The target was the protein component of ribonuclease P from Gammaproteobacteria, part of the enzyme that trims precursor tRNA. The site spanned a helix, neighboring strands and their loops, and the binder was a nanobody, numbered here sequentially along its chain.

Target sequence: MSLAPNIQQTLNNVAFNSALSGRFTPQDRLLTEHEYSYVFADPIKSADSCYTVLARRSQRTGPRLGVIVSKKNVARATARNRLKRIVRESFRQHKINLPAFDVVVICKKNSARKINKKLFEQLQNHWKFLHNHAQ

Starting nanobody: QVQLQESGGGLVQAGGSLRLSCAASGSLSNVFLMGWYRQAPGKQRELVAAILSDGLKIYANSVKGRFTISRDNAANTVYLQMNSLKPEDTAVYYCNVWQYRNPKLIPDYWGQGTQVTVSS

Co-folded model of the target and the binder:
């Protein structure tokens, strides 16, 4: 059974917007030094052996992410890229249910030594921490 | 466990310069961030500049290009060079240090503050 053309176009627009809400787009990124400095000025902090997660209530409607993986902590570029990809994918998967925080994730040296499953589990705990602090 | 001693504040005319120093002592292992915050009367405390343990520097937009943060690791001291000062820079300036006590705990430590007053 097919929908009428106008209804189908409306449903396609809703599905497209829902897909965008689950994607990692430039709108989801902290891009400027000012945006990072806003978080560092007054964050809530959640940390474990692999990550330090800093978050501050966003002045926008949805959550945003910045990722820091320093060469000092993770020397190989391929390892830094892998770690950034894992954080961004975890954020993308949880974005719809996250409160509107500006979030900076800092990958510690130990994160490069962990398998993907453990890294996703640890990130999930940090997203839960943020959810609980949204009230 | 971390003690912070600030110096270098004072009264200066607009356009002038000051250099703030913050000497850190005590248990200094695993310092993550050293930085400067400021608070004017009736306003929220705001970040001025910070330097992370990996050397990354972060500046508030209002001071970028005029202020420079630097660190002397041998002296465990962080500096804020403040040039082209404006009356809007008038505030109490606080040194702040974030330290990993363990992988999960990042307490921060504050200095007592030093007054900076910029007159026209």
């Amino acid at each position: 059974m097919s929908l009428a053309p106008n209804i189908q176009q409306t449903l396609n627009n809703v599905a497209f917007n829902s897909a965008l809400s689950g994607r990692f787009t430039p709108q989801d990124r902290l891009l400027t030094e000012h945006e990072y400095s806003y978080v560092f000025a007054d964050p809530i902090k959640s940390a474990d052996s692999c990550y330090t997660v800093l978050a501050r209530r966003s002045q926008r409607t949805g959550p945003r992410l910045g990722v820091i993986v320093s060469k000092k902590n993770v020397a190989r570029a391929t390892a830094r890229n892998r770690l950034k990809r894992i954080v961004r994918e975890s954020f993308r998967q949880h974005k719809i249910n996250l409160p509107a925080f500006d979030v900076v994730v800092i990958c510690k040296k130990n994160s490069a030594r962990k398998i993907n499953k453990k890294l996703f589990e640890q990130l999930q705990n940090h997203w839960k921490f943020l959810h609980n602090h949204a009230q | 466990q971390v003690q912070l001693q600030e110096s270098g504040g004072g009264l200066v005319q607009a356009g002038g310069s000051l250099r703030l120093s913050c000497a850190a002592s005590g248990s200094l292992s695993n310092v993550f961030l050293m930085g400067w915050y400021r608070q004017a009367p009736g306003k929220q405390r705001e970040l001025v500049a910070a330097i992370l343990s990996d050397g990354l520097k972060i500046y508030a937009n209002s001071v970028k290009g005029r202020f420079t943060i630097s660190r002397d690791n041998a002296a465990n001291t962080v500096y804020l060079q403040m040039n082209s000062l404006k009356p809007e820079d008038t505030a109490v300036y606080y040194c702040n240090v974030w330290q990993y006590r363990n992988p999960k705990l990042i307490p921060d430590y504050w200095g007592q503050g030093t007054q900076v007053t910029v007159s026209s």

All structures and binding outcomes below were computed, and none was measured. In the starting model, the nanobody's Leu33, Tyr37, Ile58 and Trp98 gathered around target Phe40, while its Lys64 formed a salt bridge with target Glu33. Each step was compared with the parent sequence, the best design up to that point.

Step 1 changed Asp54 to Gly in CDR2, removing a side chain that hydrogen-bonded to target Ser70 and lay against Lys72. The variant came out far behind in the prediction. It had no reliable binding pose, so the cause could not be traced to particular contacts.

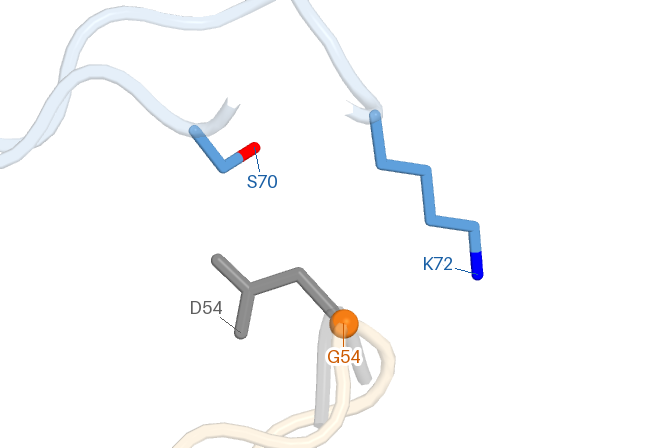
Asp54 to Gly, overlaid on the parent pose near target Ser70 and Lys72, with the old side chain gray, the new one orange and target residues blue. Dashes in these pictures mark polar contacts in a single prediction; the discussion ignores those that don't recur across predictions.

Step 2 changed Pro107 to Glu at a CDR3 position with no stable target contact. Tighter binding was predicted, and the substitution was carried forward. Glu107 made no stable contact either, and the backbone hydrogen bond from nanobody Ile106 to target Lys45 disappeared, so the contacts did not explain the gain.

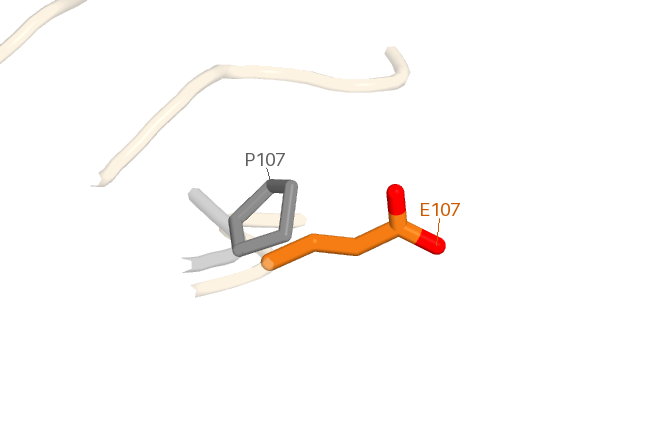
Pro107 to Glu, with no target residue close enough to draw.

Step 3 changed Tyr100 to Ala in CDR3. The tyrosine had hydrogen-bonded to target Thr52 and rested against Lys108. This design was predicted to bind much more weakly and lacked a dependable pose. A methyl group probably could replace neither the ring's packing nor the hydroxyl's bond.

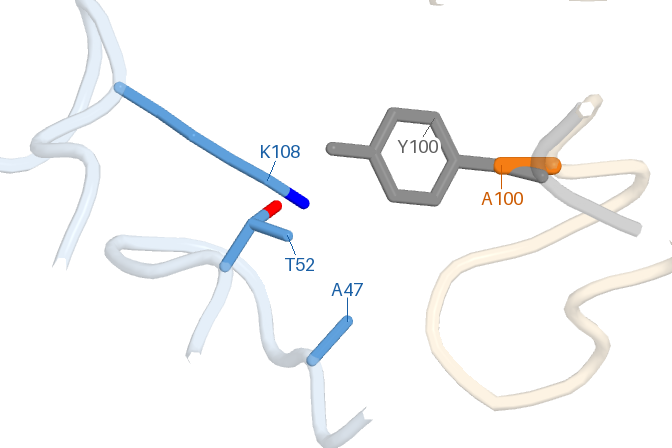
Tyr100 to Ala, overlaid on the parent pose near target Ala47, Thr52 and Lys108.

In step 4, Phe32 to Tyr added a hydroxyl to a CDR1 ring that touched target Thr52 and Ile106. The prediction put it far behind the parent sequence, with its placement uncertain. This largely nonpolar spot may have had no room or partner for the hydroxyl.

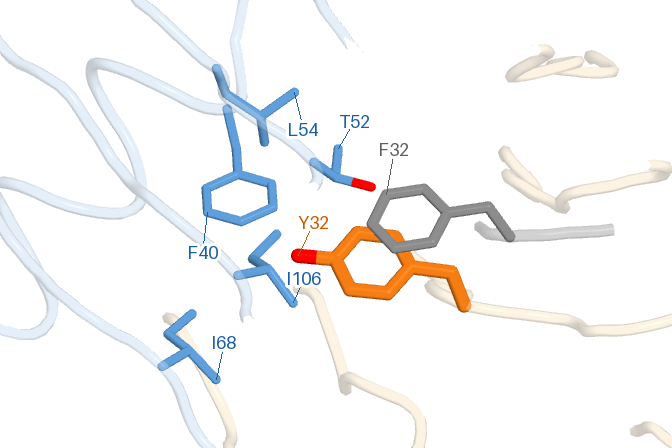
Phe32 to Tyr beside target Phe40, Thr52, Leu54, Ile68 and Ile106.

Step 5 repeated Asp54 to Gly, now with Glu107 present, again removing the contacts with target Ser70 and Lys72. Predicted binding was about unchanged, and the parent sequence was kept. Gly54 only grazed target Ser70, Lys72 and Asn73. The aspartate therefore seemed dispensable in this background, though the contacts did not explain the contrast with step 1.

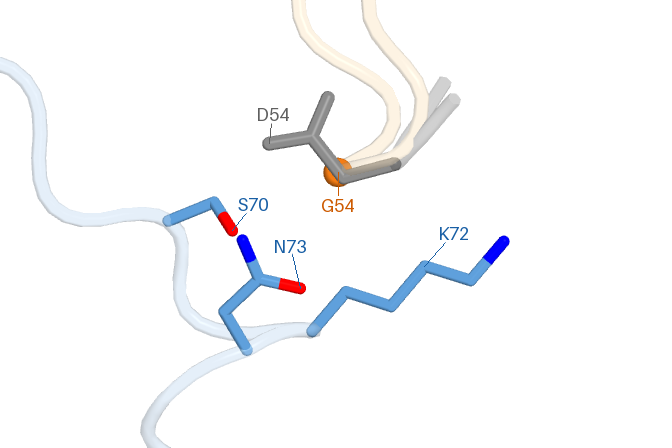
Asp54 to Gly near target Ser70, Lys72 and Asn73.

Step 6 combined Phe32 to Ser, Leu33 to Trp, Leu56 to Arg and Asp108 to Val. The first three had touched target Thr52 and Ile106, Phe40, and Ile68, respectively, while Asp108 had formed a salt bridge with target Lys45. The combination fell far behind in the prediction and yielded no trustworthy pose. Disturbed nonpolar packing and the missing salt bridge were both plausible causes, but could not be separated.

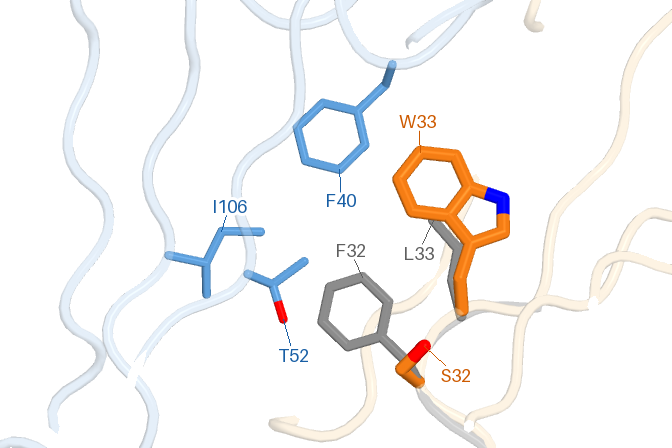
Phe32 to Ser and Leu33 to Trp, overlaid on the parent pose near target Phe40, Thr52 and Ile106.

In step 7, Lys104 to Val replaced a CDR3 residue that lay against target Asp48. The variant came out level in the prediction and was not retained. Val104 touched target Ala47 as well as Asp48, suggesting that a positive charge was not needed here despite the acidic neighbor.

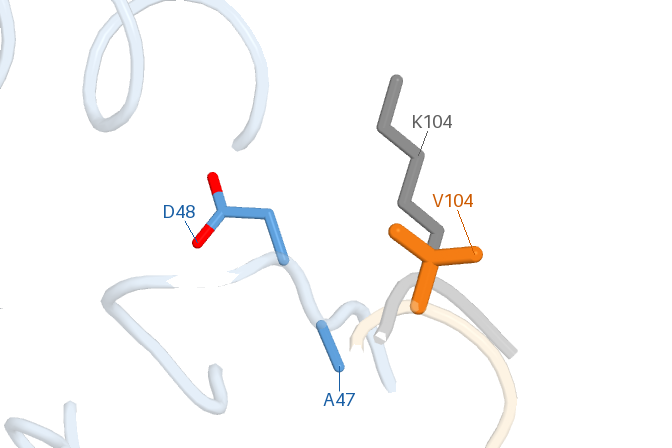
Lys104 to Val beside target Ala47 and Asp48.

Step 8 changed Leu56 to Tyr in CDR2, where the leucine had packed against target Ile68. Much weaker binding was predicted, and no pose could be assigned with confidence. A ring tipped with a polar group may have been a poor match for this hydrophobic contact.

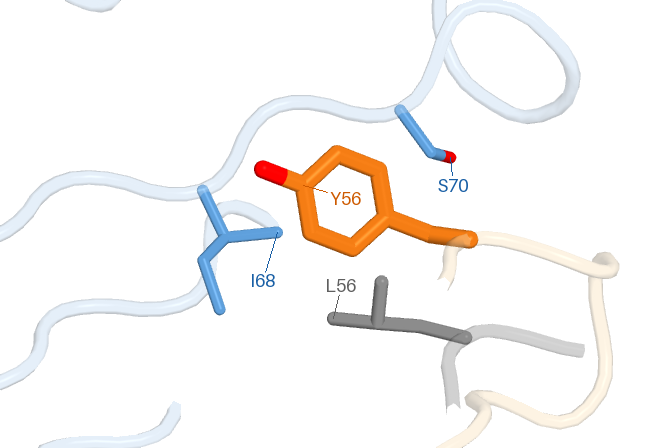
Leu56 to Tyr beside target Ile68 and Ser70.

Step 9 changed Leu52 to Gln, another CDR2 position, which had leaned on target Phe40. This variant trailed the parent sequence by a wide margin in the prediction and had no settled pose. Burying an amide against the phenyl ring probably cost hydrogen bonds to water without replacing them.

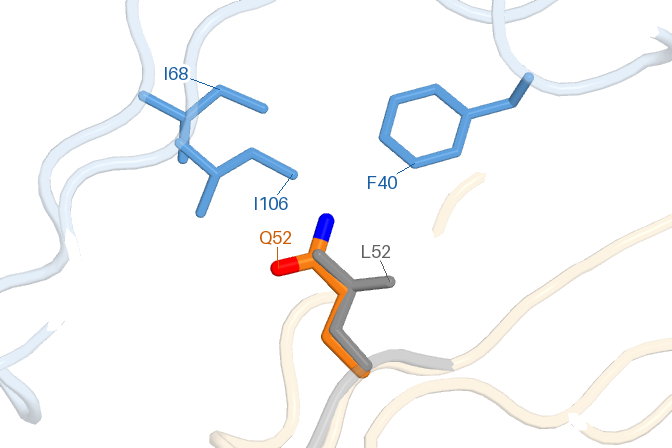
Leu52 to Gln, overlaid on the parent pose near target Phe40, Ile68 and Ile106.

Step 10 joined Phe32 to His, Leu33 to Phe, Ile58 to Val and Tyr59 to His. Phe32 had touched target Thr52 and Ile106, Leu33 and Ile58 had flanked target Phe40, and Ile58 had also reached Ser37. The Tyr59 backbone had hydrogen-bonded to target Glu33. The design was predicted to bind far more weakly, without a reliable pose. Reshaping the cluster around target Phe40 may have spoiled its fit, although no single substitution could be blamed.

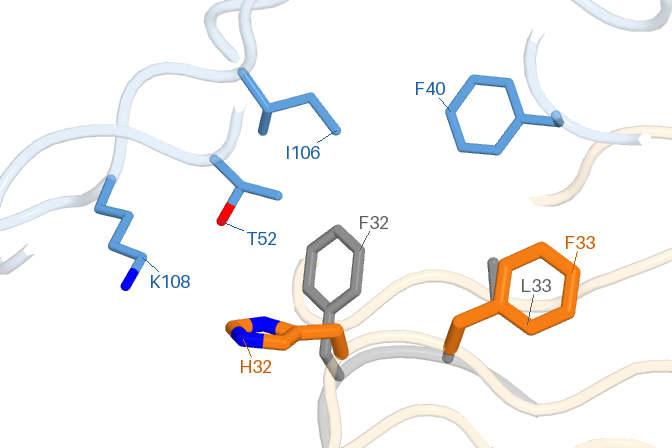
Phe32 to His and Leu33 to Phe, overlaid on the parent pose near target Phe40, Thr52, Ile106 and Lys108.

Step 11 altered CDR3 with Trp98 to Arg, Lys104 to Leu, Ile106 to Pro and Asp108 to Ile. Trp98 had covered target Phe40, Pro43, Lys45 and Leu54. The other three had met target Asp48, Lys45 and Ala47, and Lys45, respectively. The variant came out far behind in the prediction, its pose unresolved. Losing the broad indole surface was one likely contributor, alongside the lost salt bridge and the proline's backbone constraint.

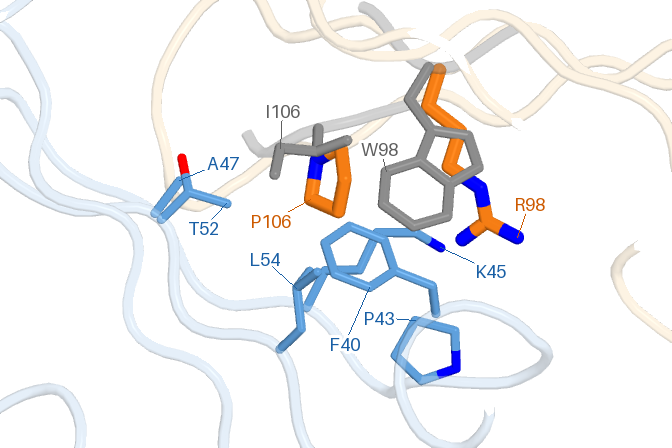
Trp98 to Arg and Ile106 to Pro, overlaid on the parent pose near target Phe40, Pro43, Lys45, Ala47 and Leu54.

Step 12 combined Asp54 to Glu, Tyr100 to Phe, Pro103 to Gln and Ile106 to Phe. The first three had hydrogen-bonded to target Ser70, Thr52 and the Asp48 backbone, respectively, and Ile106 had touched target Lys45 and Ala47. Predicted binding was much weaker. All three bonds were gone: Glu54 only packed against target Ser70 and Lys72, Phe100 against Ala47 and Thr52, and Gln103 skimmed the surface. Phe106 retained only target Lys45. The lost CDR3 bonds may have mattered most, since step 5 had tolerated losing the bond to Ser70.

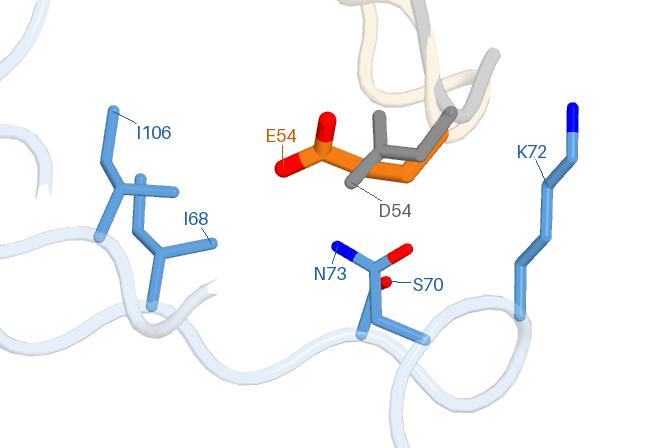
Asp54 to Glu among target Ile68, Ser70, Lys72, Asn73 and Ile106.

Step 13 combined Asp54 to Gly, Pro103 to Asp, Lys104 to Arg and Leu105 to Ile. Asp54 had engaged target Ser70 and Lys72, the next two had contacted target Asp48, and Leu105 had no lasting contact. This design came out ahead in the prediction, and all four substitutions were carried forward. Asp103 kept the backbone bond to target Asp48, touched Ser49 and added a backbone hydrogen bond to target Lys108. Gly54 and Arg104 made only glancing contacts, and Ile105 no stable ones. Firmer anchoring at position 103 was a plausible explanation, but it was not tested alone.

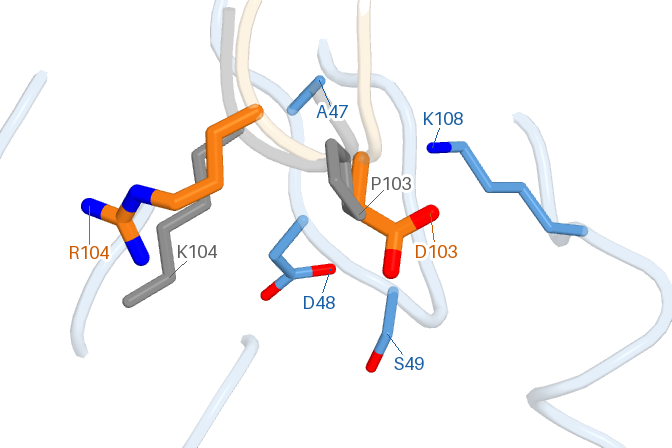
Pro103 to Asp and Lys104 to Arg near target Ala47, Asp48, Ser49 and Lys108.

In step 14, Gln99 to Lys altered a CDR3 residue with no persistent target contact. The prediction hardly moved, and the parent sequence stayed. Lys99 likewise found no partner, and nanobody Phe32 lost its contact with target Ile106 at no evident cost.

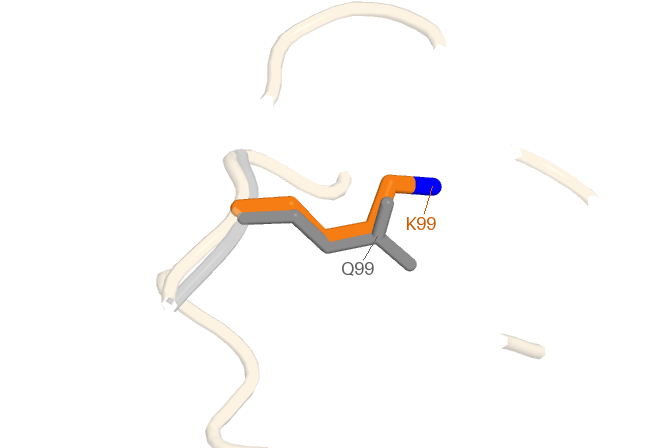
Gln99 to Lys, with no target residue close enough to draw.

Step 15 changed Phe32 to Leu, replacing the ring that lay against target Thr52 and Ile106. The variant was predicted to bind more tightly and became the parent sequence. Leu32 only brushed those residues, but nanobody Leu52 gained contact with target Ile68. A smaller nonpolar side chain may have let CDR2 settle closer, consistent with the crowding suspected for tyrosine.

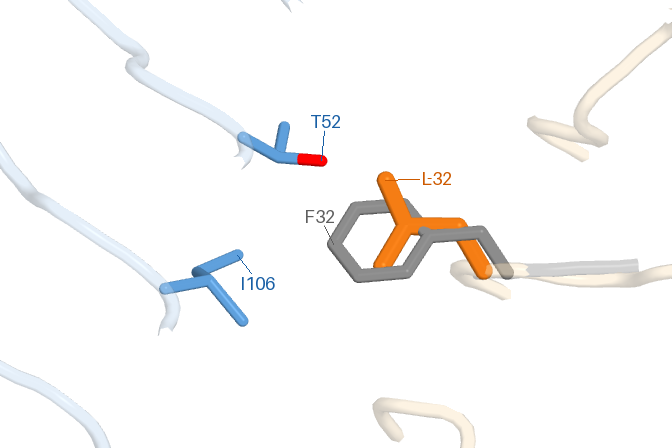
Phe32 to Leu near target Thr52 and Ile106.

Step 16 changed Leu56 to Phe at the contact with target Ile68. It came out about even in the prediction and was not retained. Phe56 touched target Tyr36 as well as Ile68. This suggested that the hydroxyl, more than the ring, had been the problem in step 8, although the parent sequences differed.

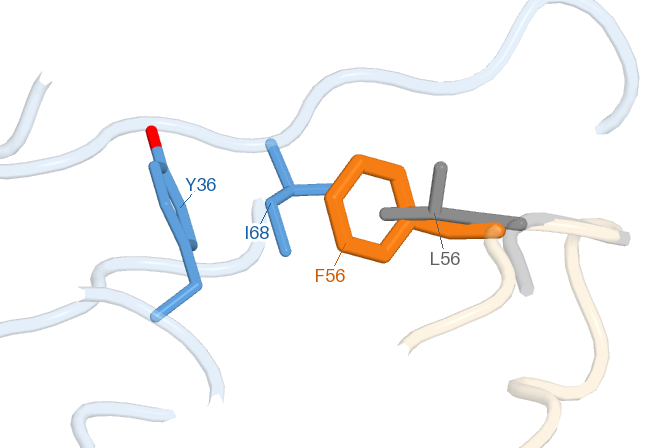
Leu56 to Phe beside target Tyr36 and Ile68.

The best design was that of step 15, carrying Phe32 to Leu, Asp54 to Gly, Pro103 to Asp, Lys104 to Arg, Leu105 to Ile and Pro107 to Glu. It was predicted to bind far more tightly than the starting nanobody, with a confidently modelled interface.

Final nanobody: QVQLQESGGGLVQAGGSLRLSCAASGSLSNVLLMGWYRQAPGKQRELVAAILSGGLKIYANSVKGRFTISRDNAANTVYLQMNSLKPEDTAVYYCNVWQYRNDRIIEDYWGQGTQVTVSS

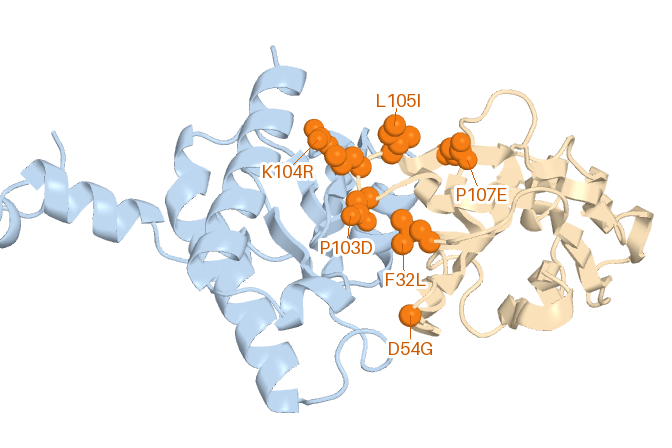
The final complex, with the target pale blue, the nanobody pale orange and side chains that differ from the start as orange spheres.

Overall, the predictions favored a hydrophobic cover over target Phe40 and Ile68, supplied by nanobody Leu33, Leu52, Leu56, Ile58 and Trp98. Position 56 accepted leucine or phenylalanine, and position 32 did best with leucine. Around this core, they favored Tyr100 bonding to target Thr52 and, less certainly, Asp103 bridging target Asp48 and Lys108. The best model also retained nanobody Tyr37 and Tyr59 in hydrogen bonds, Leu47 and Ile106 in packing, and salt bridges from Lys64 to target Glu33 and Asp108 to target Lys45, though none was tested alone. Nanobody positions 99 and 104 tolerated substitution, as did 54 once Glu107 was present. The predictions argued against tyrosine at 32 or 56, a polar amide at 52, truncation of Tyr100, and changing several core residues at once.